The target is the UPF0346 protein PEPE_1063: MKKSFFEYLMTQRNPQPNNEVEEFANQAFFDQVFPKQSRDFDEISKYLELNAGYLQSMSIFDSAWQRYLESEQF

The starting nanobody, numbered sequentially along its chain: QVQLVESGGGMVQPGGSLRLSCAASGFTFSNHGMHWVRRAPGKGPEWVSTISRSGSITSYADSVEGRFTISRDNAKNTLYLQMNSLKPEDTALYYCAKKELTPGGLPEFYWGQGTQVTVSS

Computed backbone of the complex, before any changes:
């Protein structure tokens, strides 16, 4: 079954984060209004641009998204 | 500590213009979407406008669209609202606001003391 981006991101959580994607995952876990069922890049990108003060840079989202796409291709 | 300080309000005639400013401190301004909210006498708060952290996405209440322009300068930690073609109905105390997620994940809004805008002949 295909995962949403949020479901993928939650697999990237790490109590001792080694990179910015893991930090993003840790912070997004507490974001109760994240569009958790979405697989739509534009919808999630707009959401983060408007609401995700915890995200240091949108480039972190771009990196997480690329990892998500790679996890879904195989 | 989060601080939001609004300024630029005043009295103007209908059809006039004002530019509101909001000086932000105590948080990384460039990471947050920002909002303008107004409260008319005897009324509850009314959302006016929202701008994304980069400024690339803006939205407006129907009552102000086409007359008001939200903008930001992330280098100066400042949010703006250009208000043109002002009407008596725009008379209100204007606040800038930021959304913050609590540890429980529910949104919490911070706003300043507001700046008064009065539109009358």
């Amino acid at each position: 079954m295909k995962k949403s981006f949020f479901e993928y991101l939650m697999t990237q959580r790490n109590p001792q984060p080694n990179n910015e994607v893991e930090e993003f995952a840790n912070q997004a876990f507490f974001d109760q209004v994240f569009p958790k069922q979405s697989r739509d890049f534009d919808e999630i990108s707009k959401y983060l641009e408007l609401n995700a003060g915890y995200l240091q840079s949108m480039s972190i989202f771009d990196s997480a998204w690329q990892r998500y796409l790679e996890s879904e291709q195989f | 500590q989060v601080q939001l300080v609004e300024s630029g309000g005043g009295m103007v005639q209908p059809g006039g213009s004002l530019r509101l400013s909001c000086a932000a401190s105590g948080f990384t301004f460039s990471n947050h979407g920002m909002h303008w909210v107004r409260r008319a006498p005897g009324k509850g708060p009314e959302w006016v406008s929202t701008i994304s952290r980069s400024g690339s996405i803006t939205s407006y209440a129907d009552s102000v669209e086409g007359r008001f322009t939200i903008s930001r300068d992330n280098a100066k930690n400042t949010l703006y609202l250009q208000m043109n073609s002002l009407k008596p109905e725009d008379t209100a105390l204007y606040y800038c606001a930021k959304k913050e997620l609590t540890p429980g994940g529910l949104p919490e809004f911070y706003w300043g003391q507001g700046t008064q805008v009065t539109v009358s002949s």

All structures and binding outcomes here are computed predictions, not measurements.

Does the variant carrying K99M and P103L, both in CDR3, show enhanced affinity over the starting nanobody? No, predicted affinity is diminished. The mutations remove a positive charge and a proline that restrains the loop. Neither design can be placed reliably on the target, so no contact explains the loss, and the start remains the running best.

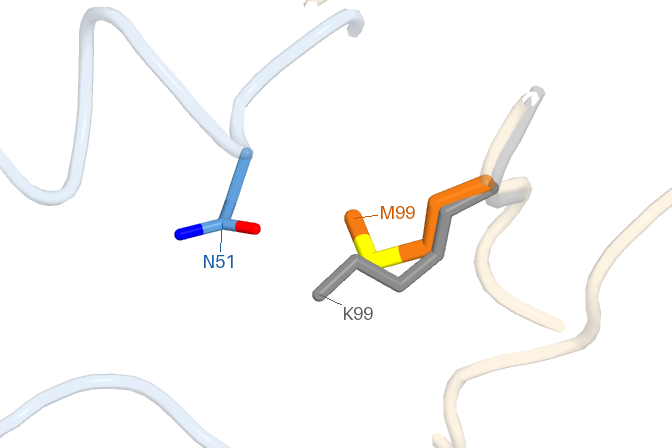
K99M near target Asn51, with the old side chain in gray, the new one in orange and the target in blue. Each close-up shows one of several predicted models, with close polar atoms joined by dashes; the text goes by what most predictions agree on, which may be fewer bonds.

S52K in CDR2: good idea or bad idea for binding? Bad idea; predicted binding drops. A small hydroxyl side chain gives way to a long, charged one, but with no dependable binding geometry before or after, the cause stays open. Ser52 is kept.

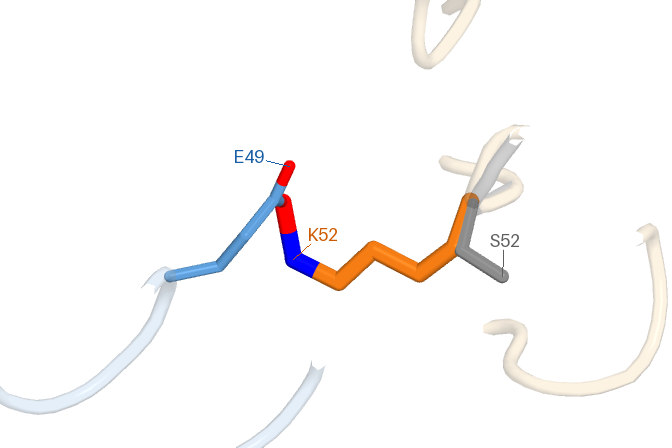
S52K near target Glu49, with the old binder laid onto the new pose.

Does K99V impair binding to the target? Yes, modelled binding is impaired. The nanobody's placement is still uncertain, but this CDR3 mutation comes alone, which suggests that lysine offers something a short, branched hydrocarbon cannot. Lys99 stays.

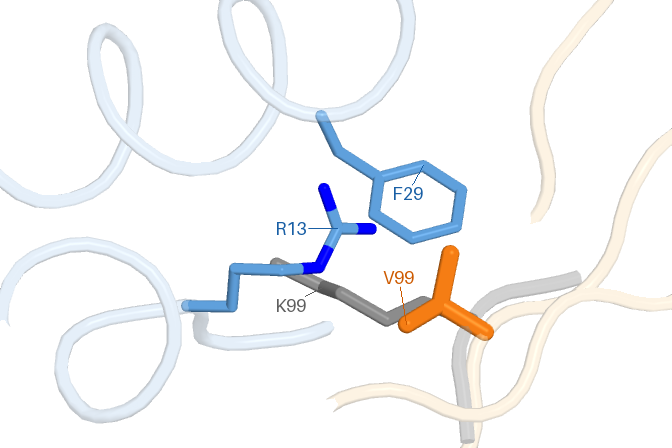
K99V with target Arg13 and Phe29, the old binder superimposed on the new pose.

Would N31D in CDR1 improve, impair or maintain binding? It is predicted to impair it. Aspartate keeps roughly the shape of asparagine and adds a negative charge, which may be unwelcome here, although neither design settles well enough to show why. The start is still the running best.

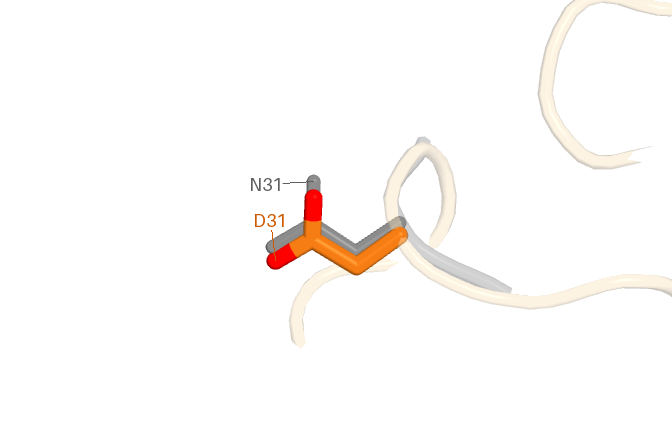
N31D, with the old binder laid onto the new pose and no target residue close enough to draw.

Is binding enhanced by the variant combining N31R and G104L? Yes, predicted binding is enhanced, and this becomes the running best. The nanobody now takes a defined position, with Arg31 of CDR1 lying against target Gly53 and Gln56, while Leu104 of CDR3 only grazes target Gln32. Arginine's long side chain may reach surface that asparagine cannot, and replacing glycine may stiffen CDR3. Since the mutations arrive together, neither can take the credit alone.

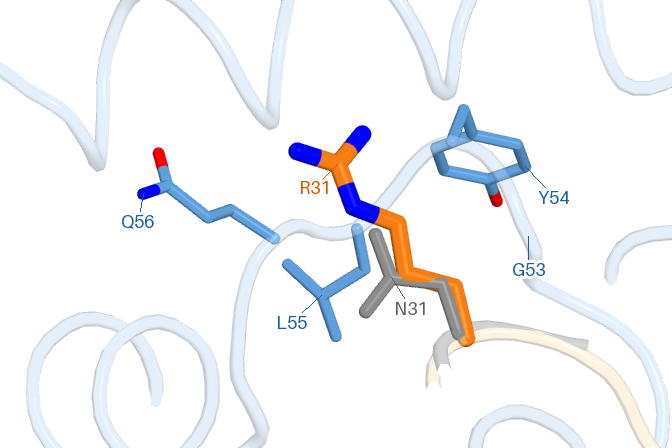
N31R with target Gly53, Tyr54, Leu55 and Gln56.

Does the variant with R31L and R53Y show enhanced affinity over the running best? No, computed affinity is greatly diminished, and the defined position is lost. Beforehand, Arg31 rests on target Gly53 and Gln56. Arg53 in CDR2 lies against target Glu49, shares a backbone hydrogen bond with it, and also hydrogen-bonds to the backbone of target Ala52, Leu55 and Gln56. Tyrosine probably cannot replace arginine's spread of donors, though the shorter side chain at 31 may also cost something. Both arginines stay.

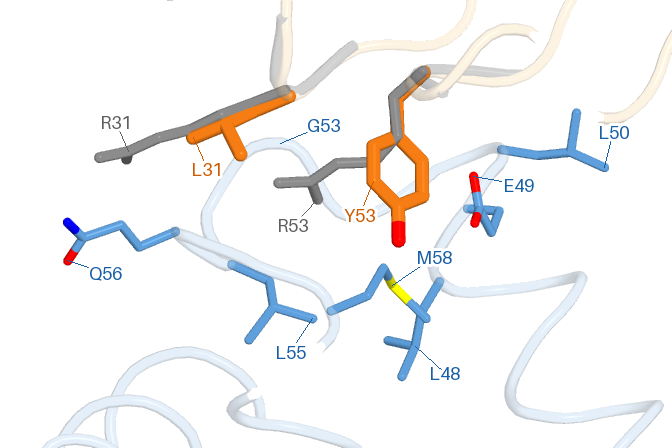
R53Y and R31L with target residues including Glu49, Gly53, Leu55 and Gln56, the variant laid onto the earlier design's pose.

I51T with L104P: good idea or bad idea? Bad idea; modelled binding drops, and the pair is discarded. Ile51 in CDR2 only brushes target Leu50, as Leu104 does target Gln32, yet the variant has no reliable placement. Such light contacts explain little. Threonine may weaken the nanobody's internal packing, or proline may bend CDR3 unfavorably.

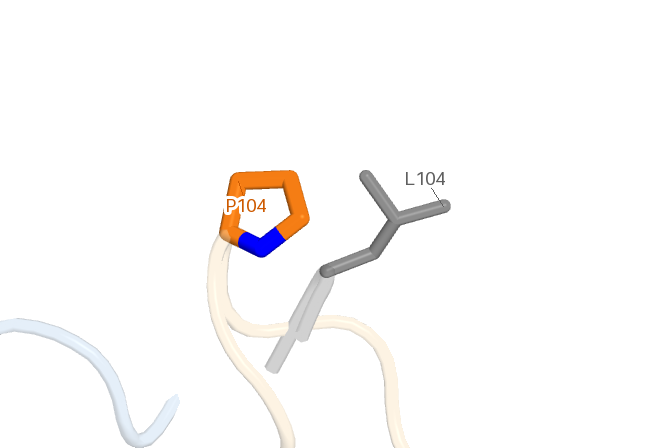
L104P, with no target residue near enough to be shown.

Does K99T impair binding? Yes, predicted binding is severely impaired. In the running best, Lys99 hydrogen-bonds to target Asn51; with threonine, the complex is no longer well defined. Threonine is probably too short to make that bond. Methionine and valine also fared worse in the starting design, so this position seems to need both reach and a polar tip, and lysine is retained.

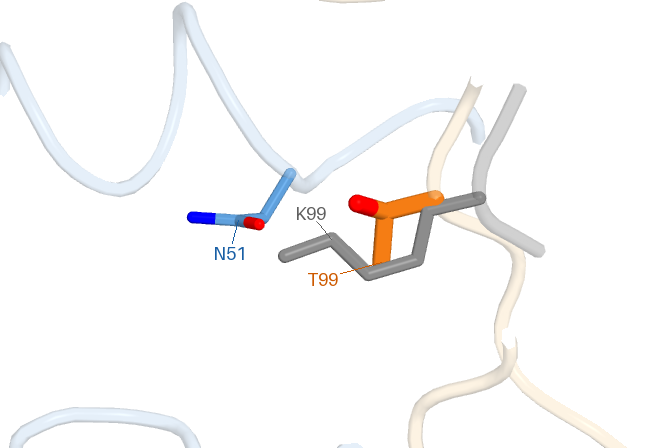
K99T beside target Asn51.

Would L101V in CDR3 improve, impair or maintain binding? It is expected to impair it greatly. Leu101 nestles against target Asp31 and Tyr54, whereas the valine variant finds no convincing fit. Valine is also hydrophobic, but it is shorter and branches nearer the backbone, so it may fail to fill the same space. Leu101 stays.

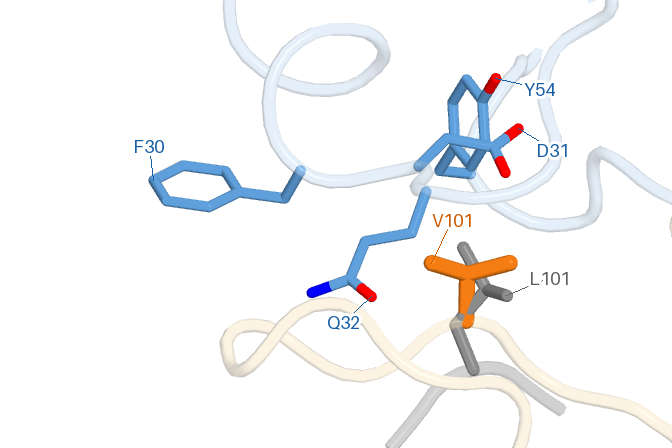
L101V with target Phe30, Asp31, Gln32 and Tyr54.

Is binding enhanced by S52W together with I57E, both in CDR2? No, predicted binding is sharply diminished, and the placement becomes uncertain. In the running best, Ser52 sits against target Glu49 and Leu50, and Ile57 against target Lys46. Tryptophan may be too bulky for serine's niche. Glutamate could in principle pair with the lysine, but it gives up hydrophobic surface and brings negative charge toward target Glu49. Either mutation could be responsible, and neither is kept.

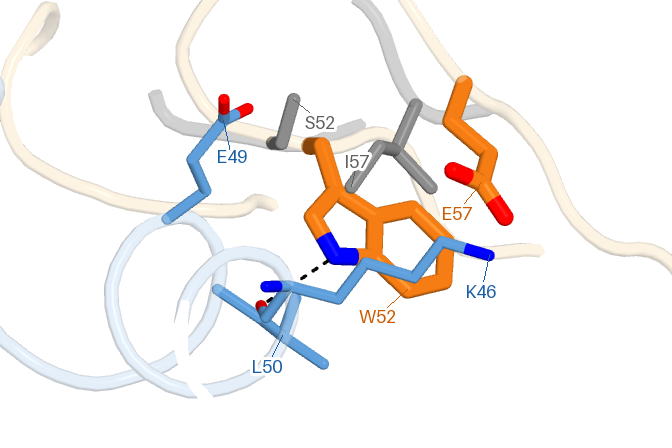
S52W and I57E with target Lys46, Glu49 and Leu50.

Does the G105F variant show enhanced affinity over the running best? No, modelled affinity is far lower. Gly105 in CDR3 forms a backbone-to-backbone hydrogen bond with target Gln32, and with phenylalanine no dependable complex emerges. That close approach may leave no room for a side chain, or may need backbone angles that favor glycine. Gly105 remains.

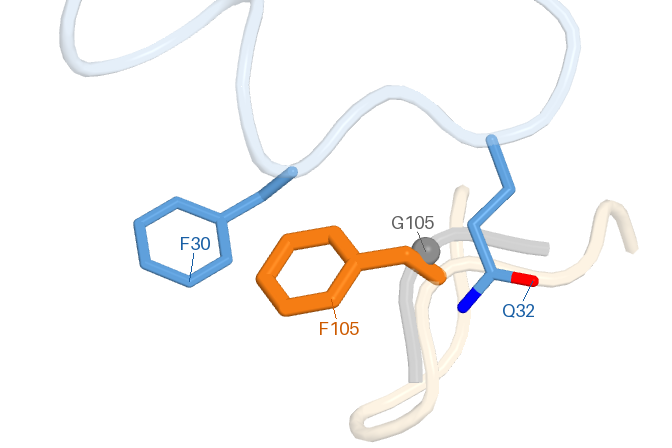
G105F with target Phe30 and Gln32.

T58I in CDR2: good idea or bad idea for binding? Good idea; predicted affinity rises, making this the running best. Neither threonine nor isoleucine keeps a consistent contact with the target, so contacts do not explain the gain. An indirect effect on the strand carrying neighboring Ile57 is possible.

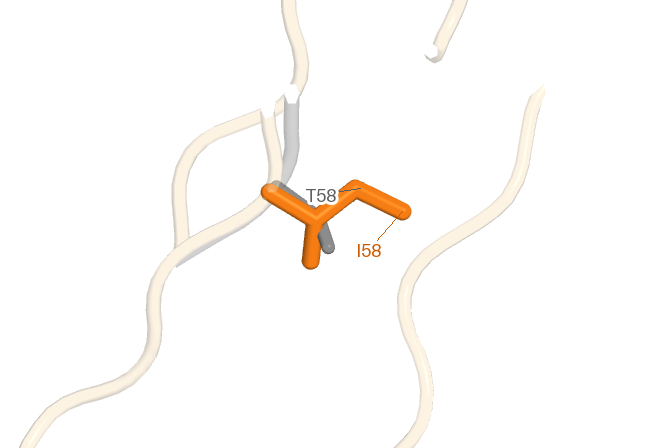
T58I, with no target residue close enough to draw.

Does T102N in CDR3 impair binding? No, it improves computed binding and is carried forward. Residue 102 has no lasting contact with the target before or after. Asparagine is often comfortable in turns and might suit the loop's shape, but that is conjecture.

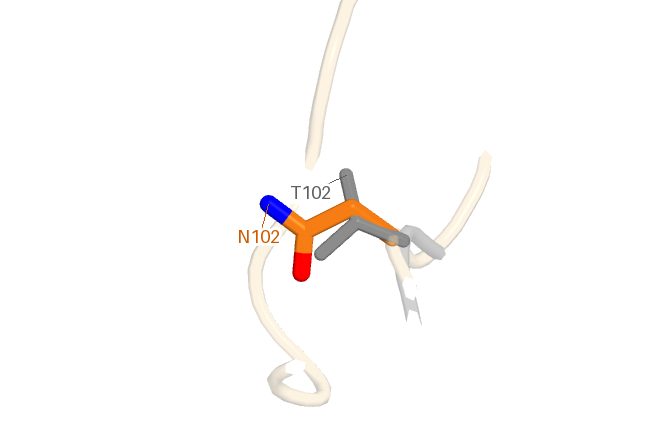
T102N, with no target residue near enough to appear.

Would L101Y improve, impair or maintain binding? It is predicted to impair it severely. Leu101 fits against target Asp31 and Tyr54, while the tyrosine variant cannot be placed with confidence. With both the smaller valine and the larger, more polar tyrosine faring badly, this spot appears to select for leucine's size and shape. The running best is unchanged.

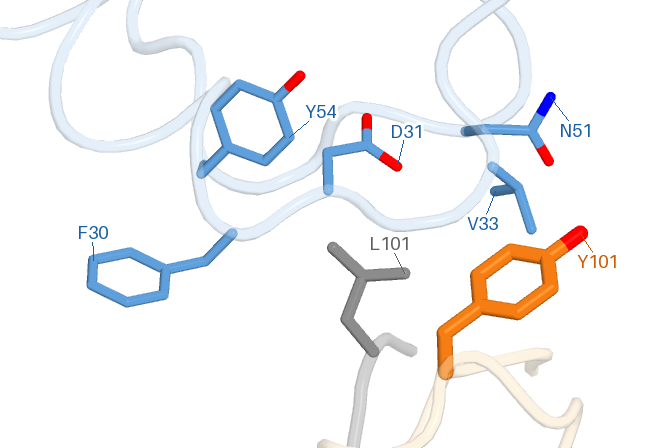
L101Y with target Phe30, Asp31, Val33, Asn51 and Tyr54.

Is binding enhanced by the variant carrying H32F and G33A in CDR1? Yes, predicted binding is enhanced, and both mutations join the running best. Phe32 lies against target Gly53, just as histidine does. Where Gly33 only skims target Glu49 and Leu50, Ala33 packs against Leu50. The added methyl group plausibly fills a small hydrophobic gap, but the less polar ring at 32 may help too, and their effects cannot be separated.

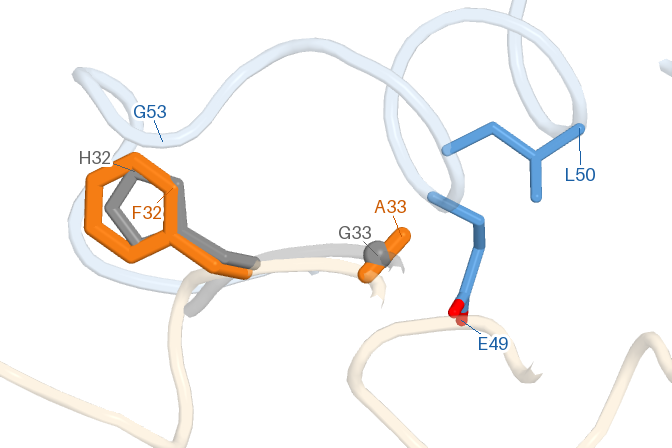
G33A and H32F with target Glu49, Leu50 and Gly53.

Does the G105A variant show enhanced affinity over the running best? No, predicted affinity is greatly diminished, so glycine stays. The backbone hydrogen bond to target Gln32 disappears, and Ala105 holds no stable contact. The surrounding CDR3 contacts shift too: Leu101 leaves target Asp31 and Tyr54 for Asn51, Pro103 meets target Phe30, and Leu106 loses target Gln32. Since a methyl group and a phenylalanine side chain are both so costly, the loop probably depends on glycine's minimal size or backbone freedom.

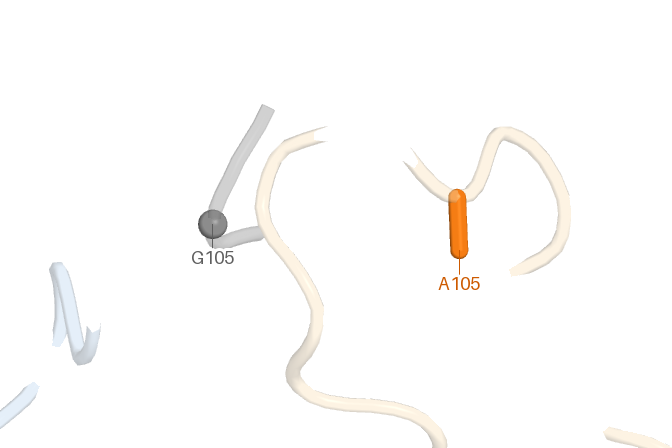
G105A, with the old binder laid onto the new pose and no target residue close enough to draw.

The best design overall carries N31R, H32F, G33A, T58I, T102N and G104L. It is predicted to bind far better than the start, with moderate confidence in its modelled interface.

Its sequence is: QVQLVESGGGMVQPGGSLRLSCAASGFTFSRFAMHWVRRAPGKGPEWVSTISRSGSIISYADSVEGRFTISRDNAKNTLYLQMNSLKPEDTALYYCAKKELNPLGLPEFYWGQGTQVTVSS

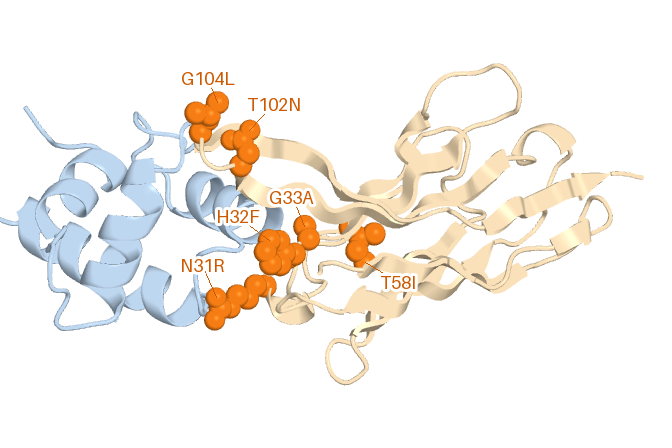
The whole final complex, with the target in pale blue, the binder in pale orange and the side chains that differ from the start as orange spheres.

The predictions favor a binder that holds two stretches of this target, Lys46 to Gln56 and Asp31 to Val33. On the first, CDR2 surrounds target Glu49 with hydrogen bonds from the small, polar Ser52 and Ser54 and from the backbone of Arg53. That arginine also bonds to the target backbone at Ala52, Leu55 and Gln56, while hydrophobic Ile57 covers target Lys46, Glu49 and Leu50. CDR1 adds a long Arg31 over target Gly53 and Gln56, an aromatic Phe32 on Gly53 and a small Ala33 on Leu50.

CDR3 links the two stretches. It does best with the long donor Lys99 reaching target Asn51, Leu101 against target Asp31 and Tyr54, and Gly105 bonding to the backbone of target Gln32. Leu106 and Pro107 provide nonpolar packing on target Gln32 and Val33, respectively. Ile58 and Asn102 are also favored, despite making no steady contact.

The predictions argue against a short or nonpolar residue at binder position 99, resizing Leu101, adding a side chain at 105 or placing aspartate at 31. Bulk at 52 also looks unfavorable, as does replacing Arg53 or Ile57, although those two were changed only alongside other mutations.